# A helical minibinder on the ribosomal silencing factor RsfS

The binder covers a largely hydrophobic face of RsfS from a Myxococcales bacterium, where strands are flanked by short helices and loops and bordered by acidic side chains. The 94-residue starting design meets this surface with its first two helices and the loop linking them. All structures and effects on binding described here are computed, not measured.

Target sequence: MIKPPDAESRAFAIFVADALSEKKGSDVTILEVGPIVGYTEYFVVCNGRSDRLVKALADHVCRHSREQLKRHTLSTEGTERGQWALLDFGDIVVHIFRDQERVFYDLDGLWEDAPRVPYEPPPPPVAAMGT

Starting binder: SVKEELEQQFKNIDYLANLALKAAKKHPDDGMLARFVVRLTAGALEYAIELFEEAVKKGLLTEEEAKELAEGIERVKKRFEKKLEEIEEIYRAN

Backbone model:
């Protein structure tokens, strides 16, 4: 199993986090799981308010990653139900939860030993930044 | 070194196997999280095996080191299998 260098995987994790933030994903968190897992470097975790938004976020990440970076998922799970969509890219795994499932599964708590990548979502549209 | 990297992977596999059991205990009525962590653990084991095989192919290990690491892989695999049995028992009880 050959994985990209860590810097490339980190950039991809941030790329996905940005895509999720821009499509109204919330609570976007990047976990450094490489030291714990070995073959996967990052989890990108995000909420959507509804099952439809979760599905839309998952579809967006898959399409945007493929079109912009020629990155394809190795597998996907849960995208149709929109409760917990899991997008496995190999070097990173993207987790998109409906709000209640984020709390129920508590992935953040399970992985409390994993450092977080400092991440700030893009600023909101011009109205939110003043004029 | 390759040997140090493999020894770290054995620790990672043990950690992940324990995490899978923790997930199963936390959600005994819902196996989604535990199944995900079990899959991660299996992937970490496959990764360790691939690292070992590549190191042997490239001549990076002494005969003694290769034997030691192969035995380490077997011990880790058995501990993981034992954890899987514990996890399965939780879900059979529910």

Each variant is compared with the parent sequence, the best design up to that point.

## Helix 2 and the target's strands

The K26D+R39M variant is predicted to reduce the binder's affinity for the target. In the parent sequence, Lys26 on helix 1 forms a salt bridge with target Asp106, and Arg39 on helix 2 forms one with target Glu77. The new Asp26 has no lasting contact, and Met39 only grazes target Tyr39. Losing positive charge opposite these carboxylates is the likely cost, though the share of each substitution is unknown.

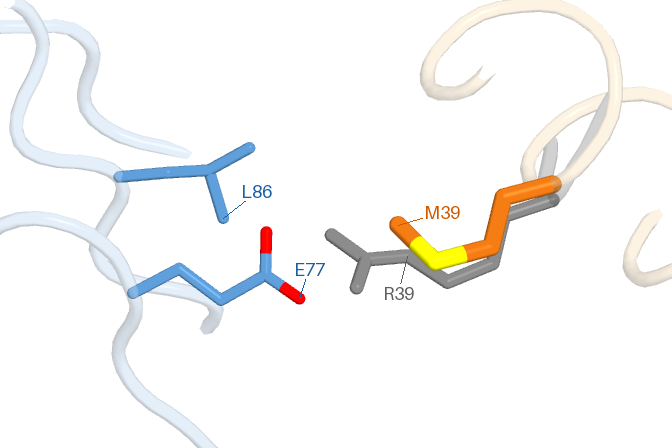
R39M near target Glu77 and Leu86, with the old side chain gray, the new one orange and target residues blue. These views use one predicted model apiece and draw its polar contacts as dashes; only those that persist from model to model count as bonds in the text.

The computed effect of Q9M+Y47K on binding is neutral. On helix 1, Met9 gives up the faint contact Gln9 makes with target Val37 and Gly38. On helix 2, Tyr47 lies against target Gly38 and Tyr39, whereas Lys47 keeps only Tyr39; binder Leu40 also gains contact with target Val37. An aromatic ring seems dispensable at position 47, and the starting design remains the parent.

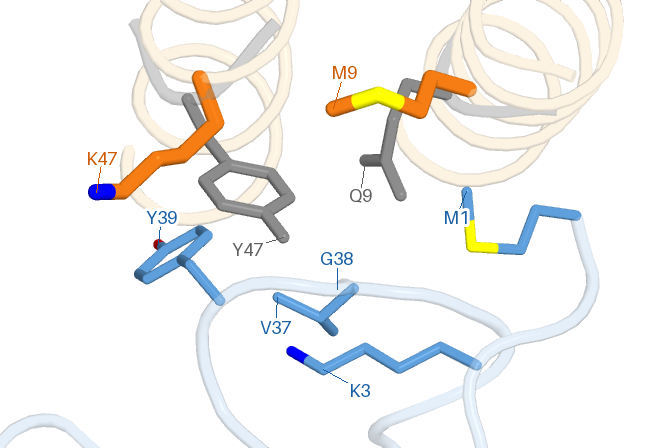
Y47K and Q9M with target Met1, Lys3, Val37, Gly38 and Tyr39.

What L33T+R39Y produces is much weaker predicted binding. Binder Leu33, early in helix 2, nestles among target Trp84, Tyr105 and Leu110, but the shorter, more polar threonine reaches only Trp84. The tyrosine at binder position 39 trades the Glu77 salt bridge for a hydrogen bond to target Asp88. Poorer hydrophobic filling and the lost charge could both contribute.

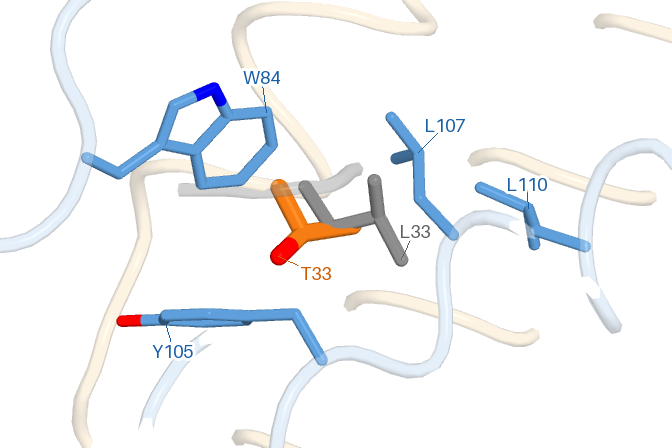
L33T with target Trp84, Tyr105, Leu107 and Leu110.

## Helix 1 beside the target's Leu110 and Asp113

In the modelled complex, L19K+D29R is an affinity-enhancing change. Binder Leu19 rests against target Leu110 and Trp111. Lys19 preserves that packing while adding a hydrogen bond to the Leu110 backbone and a salt bridge with target Asp113. Lysine suits such a boundary, with a hydrocarbon stem for the nonpolar surface and a charged tip for the oxygens beyond. Loop position 29 does not engage the target as either residue, so Lys19 is the likelier contributor, although it is not tested alone. Both substitutions enter the parent sequence.

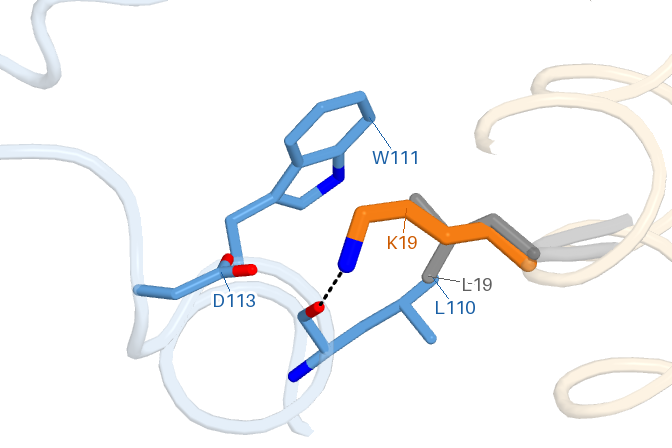
L19K with target Leu110, Trp111 and Asp113.

The effect of K22F+K26R on binding is predicted to be neutral. Binder Phe22 leans on target Leu110 as Lys22 does, and Arg26 maintains the salt bridge with target Asp106. Binder Glu50 picks up packing and a backbone hydrogen bond at target Met1, without evident benefit. Either basic residue appears to serve at position 26, and the parent is unchanged.

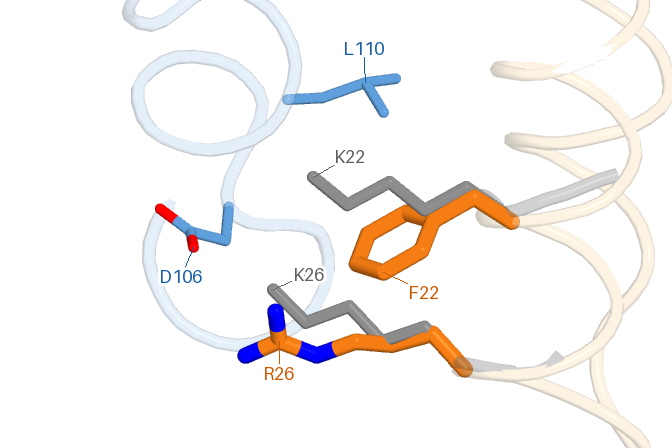
K26R and K22F with target Asp106 and Leu110.

Y15L produces tighter binding in the prediction. Binder Tyr15 touches target Ile36 and hydrogen-bonds to Asp113, while Leu15 retains only the Ile36 contact. The contacts alone do not explain the gain. Possibly the hydroxyl adds little with binder Lys19 already paired to Asp113, and a compact aliphatic side chain fits better beside the isoleucine. Leu15 is carried forward.

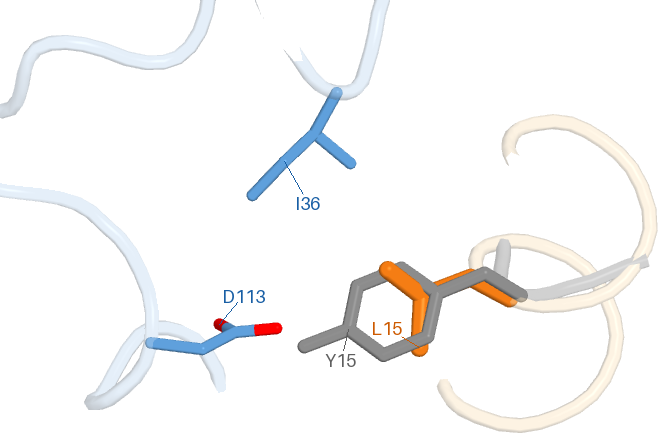
Y15L with target Ile36 and Asp113.

## Around the target's Ile2, Val37 and Trp111

The L51I+K57E variant is expected to be affinity-neutral. Both positions lie late in binder helix 2. Leu51 just brushes target Ile2, Ile51 loses that touch, and position 57 stays clear of the target with either charge. Little changes at the interface, and the parent stands.

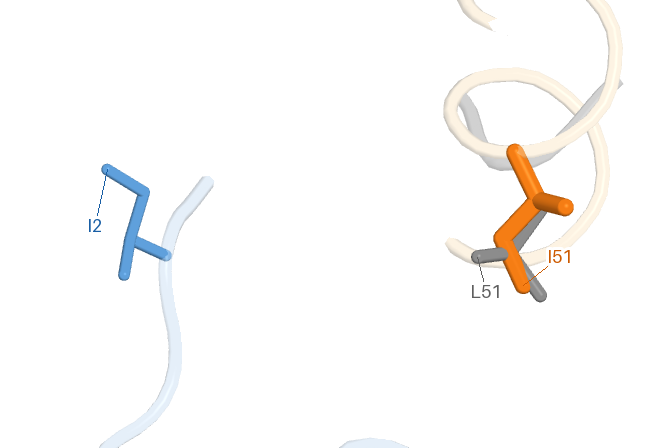
L51I with target Ile2.

The modelled effect of E54R is also neutral. Neither glutamate nor arginine at this helix 2 position holds a contact with the target, which probably explains why reversing the charge matters so little. Glu54 stays.

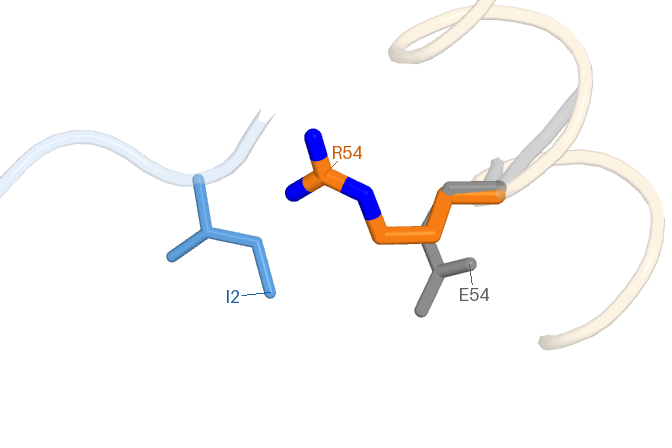
E54R with target Ile2.

Q9L+R35M leaves predicted binding essentially unaltered. Binder Leu9 skims target Val37 and Gly38 much as glutamine does. Met35, on helix 2, forfeits the salt bridge from Arg35 to target Glu77, and binder Leu15 slips off target Ile36. Not every salt bridge seems necessary, perhaps because binder Arg39 is still available to this acidic patch. Neither substitution is kept.

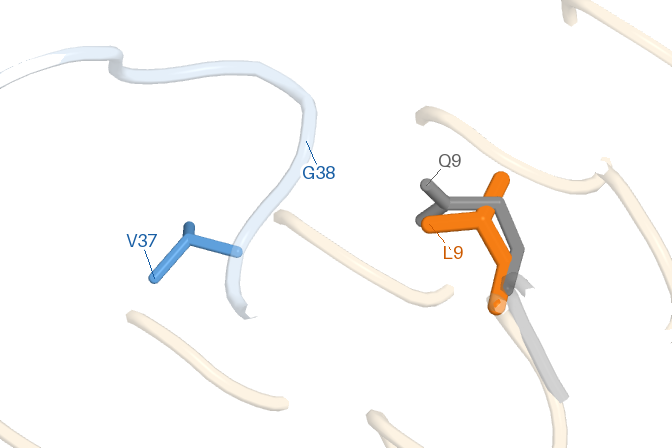
Q9L with target Val37 and Gly38.

For the binder in complex with the target, Q9M+V37I is computed to be affinity-neutral. Met9 again makes no persistent contact. Binder Val37, on helix 2, only just reaches target Leu110, whereas isoleucine settles against both Leu110 and Trp111. The extra methylene is accommodated without apparent reward, so the parent is retained.

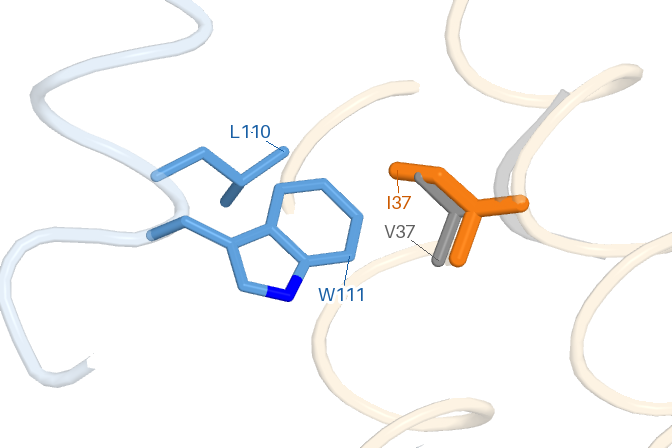
V37I with target Leu110 and Trp111.

## The linking loop and the helices on either side

The predicted effect of H27W+L40Y is strongly negative. In the binder's loop, His27 lies against target Phe104 and Tyr105 and hydrogen-bonds to the Phe104 backbone; tryptophan manages only a glancing contact with Tyr105. Binder Leu40 sits among target Val37, Phe43 and Trp111, with a backbone hydrogen bond to target Tyr39, while Tyr40 meets Phe43 and Val93 instead.

The binder also repositions. Its Gln9 engages target Ile36 and its Leu15 finds Leu110, but Leu15 and Leu16 leave Ile36, and Asn12 loses its hydrogen bond to the target Pro35 backbone. One or both larger rings may be too bulky for the original fit.

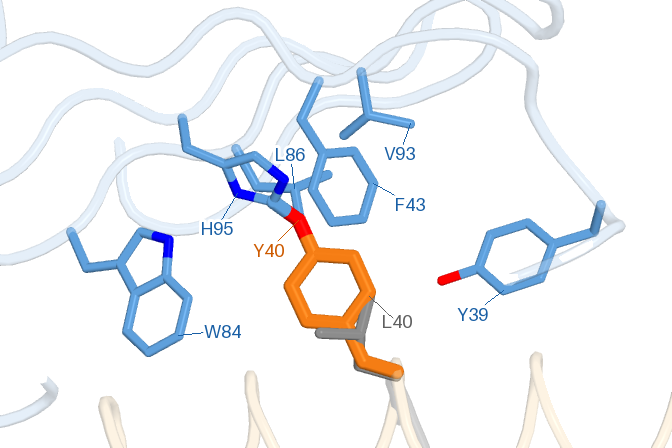
L40Y with target Tyr39, Phe43, Trp84, Leu86, Val93 and His95, the old binder overlaid on the new pose.

What V37T+Y47L produces is tighter modelled binding. Binder Thr37 grazes target Leu110 just as valine does, and Leu47 covers target Gly38 and Tyr39 in place of the tyrosine. The backbone hydrogen bond from binder Leu40 to target Tyr39 disappears. These contacts offer no clear reason for the improvement, and neither substitution can be credited separately. Both join the parent sequence.

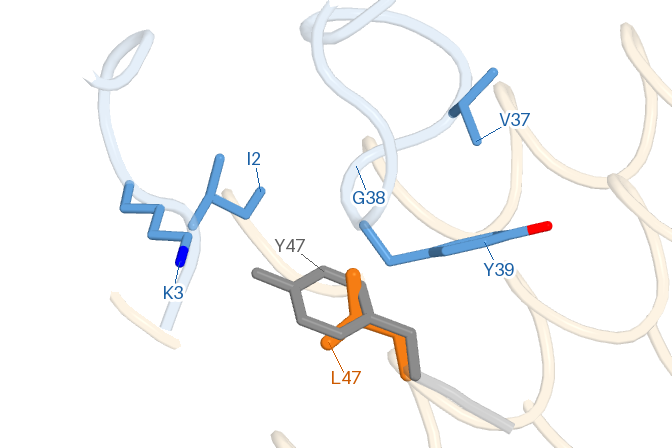
Y47L with target Ile2, Lys3, Val37, Gly38 and Tyr39.

The K19I+L51E variant is predicted to reduce affinity sharply. Binder Ile19 still contacts target Leu110 and Trp111, but cannot supply lysine's backbone hydrogen bond or its salt bridge with Asp113. Glu51 drops the light touch on target Ile2, and binder Met32 gains contact with target Glu77. Together with the L19K+D29R result, this suggests that lysine's charged tip matters, though a penalty from Glu51 cannot be excluded.

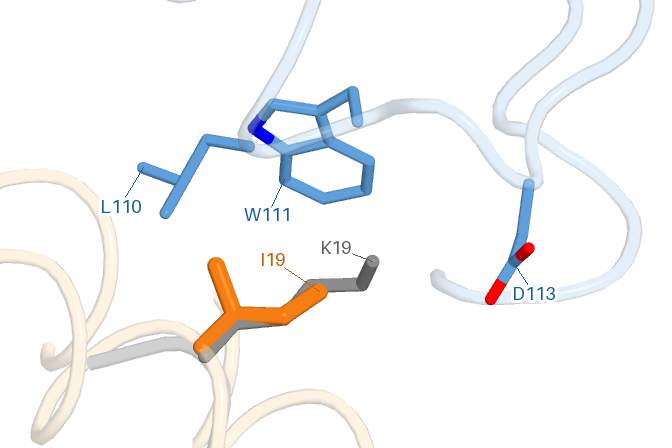
K19I with target Leu110, Trp111 and Asp113.

The computed effect of H27T+L40A is strongly negative. Binder His27, which in this parent hydrogen-bonds to the backbones of target Phe104 and Tyr105, becomes a threonine that merely rests on Phe104. Ala40 keeps target Trp111 but falls short of Val37 and Phe43.

The binder again moves, its Asn12 releasing target Pro35 and its Leu15 and Leu16 leaving Ile36. New contacts from binder Gln9, Lys26 and Met32 do not compensate. Since both larger and smaller replacements fare badly, the His27 and Leu40 pair probably sets the binder's placement through a close match of shape.

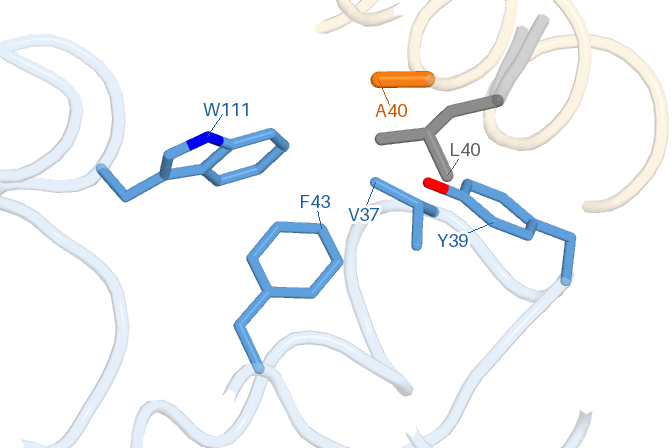
L40A with target Val37, Tyr39, Phe43 and Trp111.

N12R+L51R produces weaker predicted binding. On helix 1, Arg12 reproduces asparagine's hydrogen bond to the target Pro35 backbone and its contact with Ile36. Arg51 does not reach target Ile2. Binder Leu47 loses contact with target Tyr39, while the Leu40 backbone regains its hydrogen bond to that residue. Looser packing around Leu47 might contribute, but the contacts leave the cause uncertain.

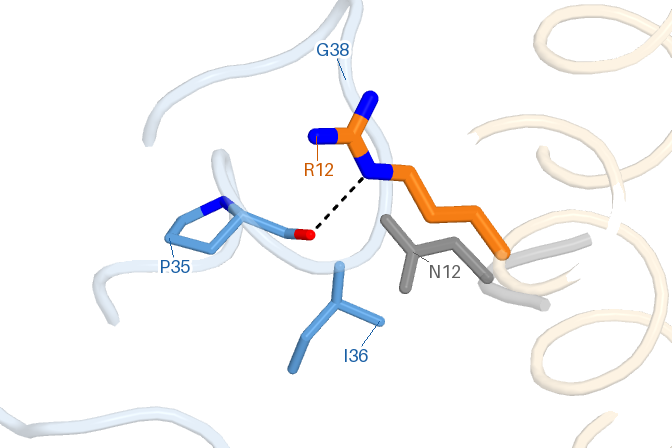
N12R with target Pro35, Ile36 and Gly38.

## Helix 2 from position 33 to position 39

In the modelled complex, L33Y+R39I is a strongly affinity-reducing change. Binder Tyr33 keeps leucine's neighbours and adds target Leu107. Ile39, however, replaces arginine's salt bridges to target Glu77 and Asp88 with only a backbone hydrogen bond to target Tyr39. Binder Met32 and Leu40 gain contacts, but Leu15 leaves target Ile36 and His27 loses its bond to the Tyr105 backbone. Every variant lacking Arg39 does worse, which points to its charge, although each carries another substitution and here the tyrosine may crowd the site.

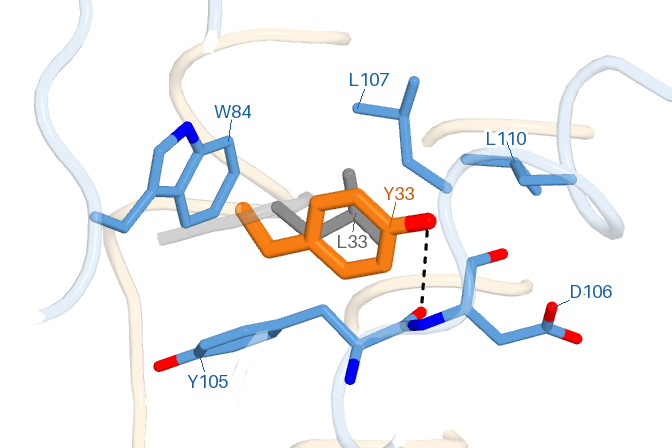
L33Y with target Trp84, Tyr105, Asp106, Leu107 and Leu110.

The effect of T37F on predicted binding is strongly negative. Where binder Thr37 hardly meets target Leu110, phenylalanine presses against both Leu110 and Trp111. Binder Met32 gains target Glu77, but Lys19 loses its packing with Trp111 and His27 its hydrogen bond to the Tyr105 backbone. Valine, isoleucine and threonine are all tolerated here, so the ring probably exceeds the available space and disturbs neighbouring contacts.

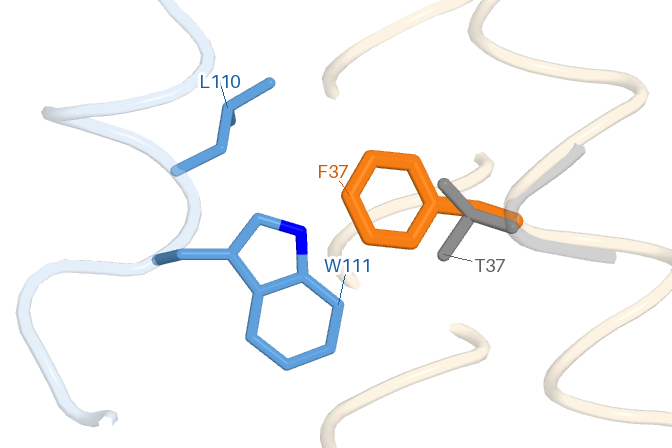
T37F with target Leu110 and Trp111.

What F36D produces is far weaker computed binding. Binder Phe36 lies on the target's strands among Phe43, Leu86, Val93 and His95. Aspartate only skims Leu86 and His95, and binder Arg39 loses its salt bridge with target Glu77. This single substitution likely leaves a hydrophobic hollow unfilled while putting a carboxylate in poorly hydrated surroundings near the target's own acids.

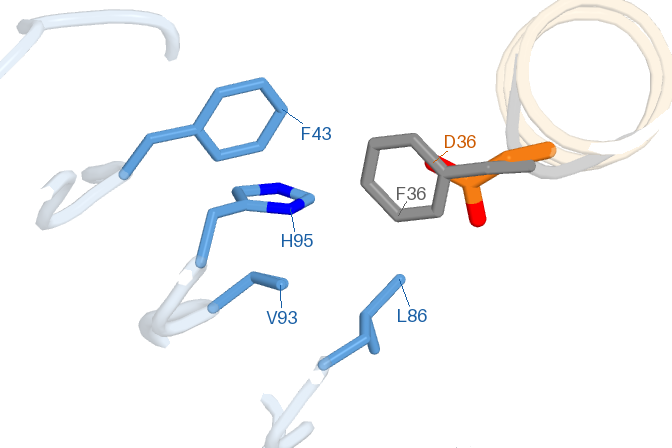
F36D with target Phe43, Leu86, Val93 and His95.

## The interface as a whole

The best design carries Y15L+L19K+D29R+V37T+Y47L. It is predicted to bind far better than the starting design, and its interface is modelled with confidence.

Final binder: SVKEELEQQFKNIDLLANKALKAAKKHPRDGMLARFTVRLTAGALELAIELFEEAVKKGLLTEEEAKELAEGIERVKKRFEKKLEEIEEIYRAN

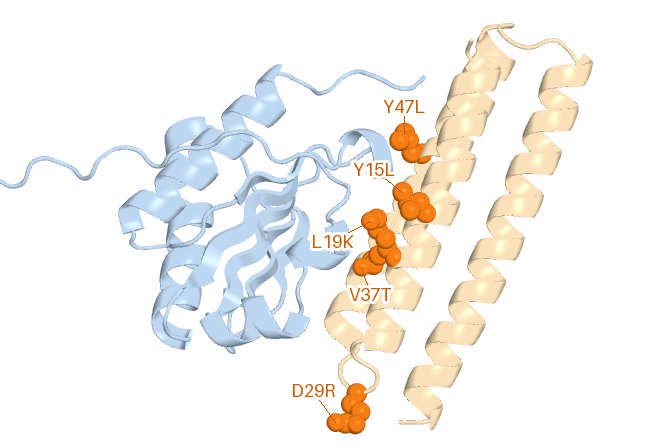
The final complex, with the target pale blue, the binder pale orange and side chains that differ from the start shown as orange spheres.

The predictions favor a closely fitted hydrophobic centre on binder helix 2: phenylalanine at 36 over the target's strands, leucine at 33 among target Trp84, Tyr105 and Leu110, and leucine at 40 against target Val37, Phe43 and Trp111. Binder position 37 suits a small branched residue, and leucine serves at 47. On helix 1, they favor leucine over tyrosine at 15, beside target Ile36, with Asn12 and Leu16 holding the same stretch. In the loop, His27 provides both a ring and hydrogen bonds to the target backbone.

Around that centre, the predictions favor positive charge facing the target's acids: binder Lys19 at Asp113, lysine or arginine at 26 by Asp106, and Arg39 at Glu77 and Asp88. Much of this evidence comes from paired substitutions. Binder positions 9, 22, 35, 54 and 57 tolerate the changes tried. The changes to avoid are an acid at 36, a bulky ring at 37, resizing the His27 and Leu40 pair, and removing the basic side chains at 19, 26 or 39, even when new contacts appear in exchange.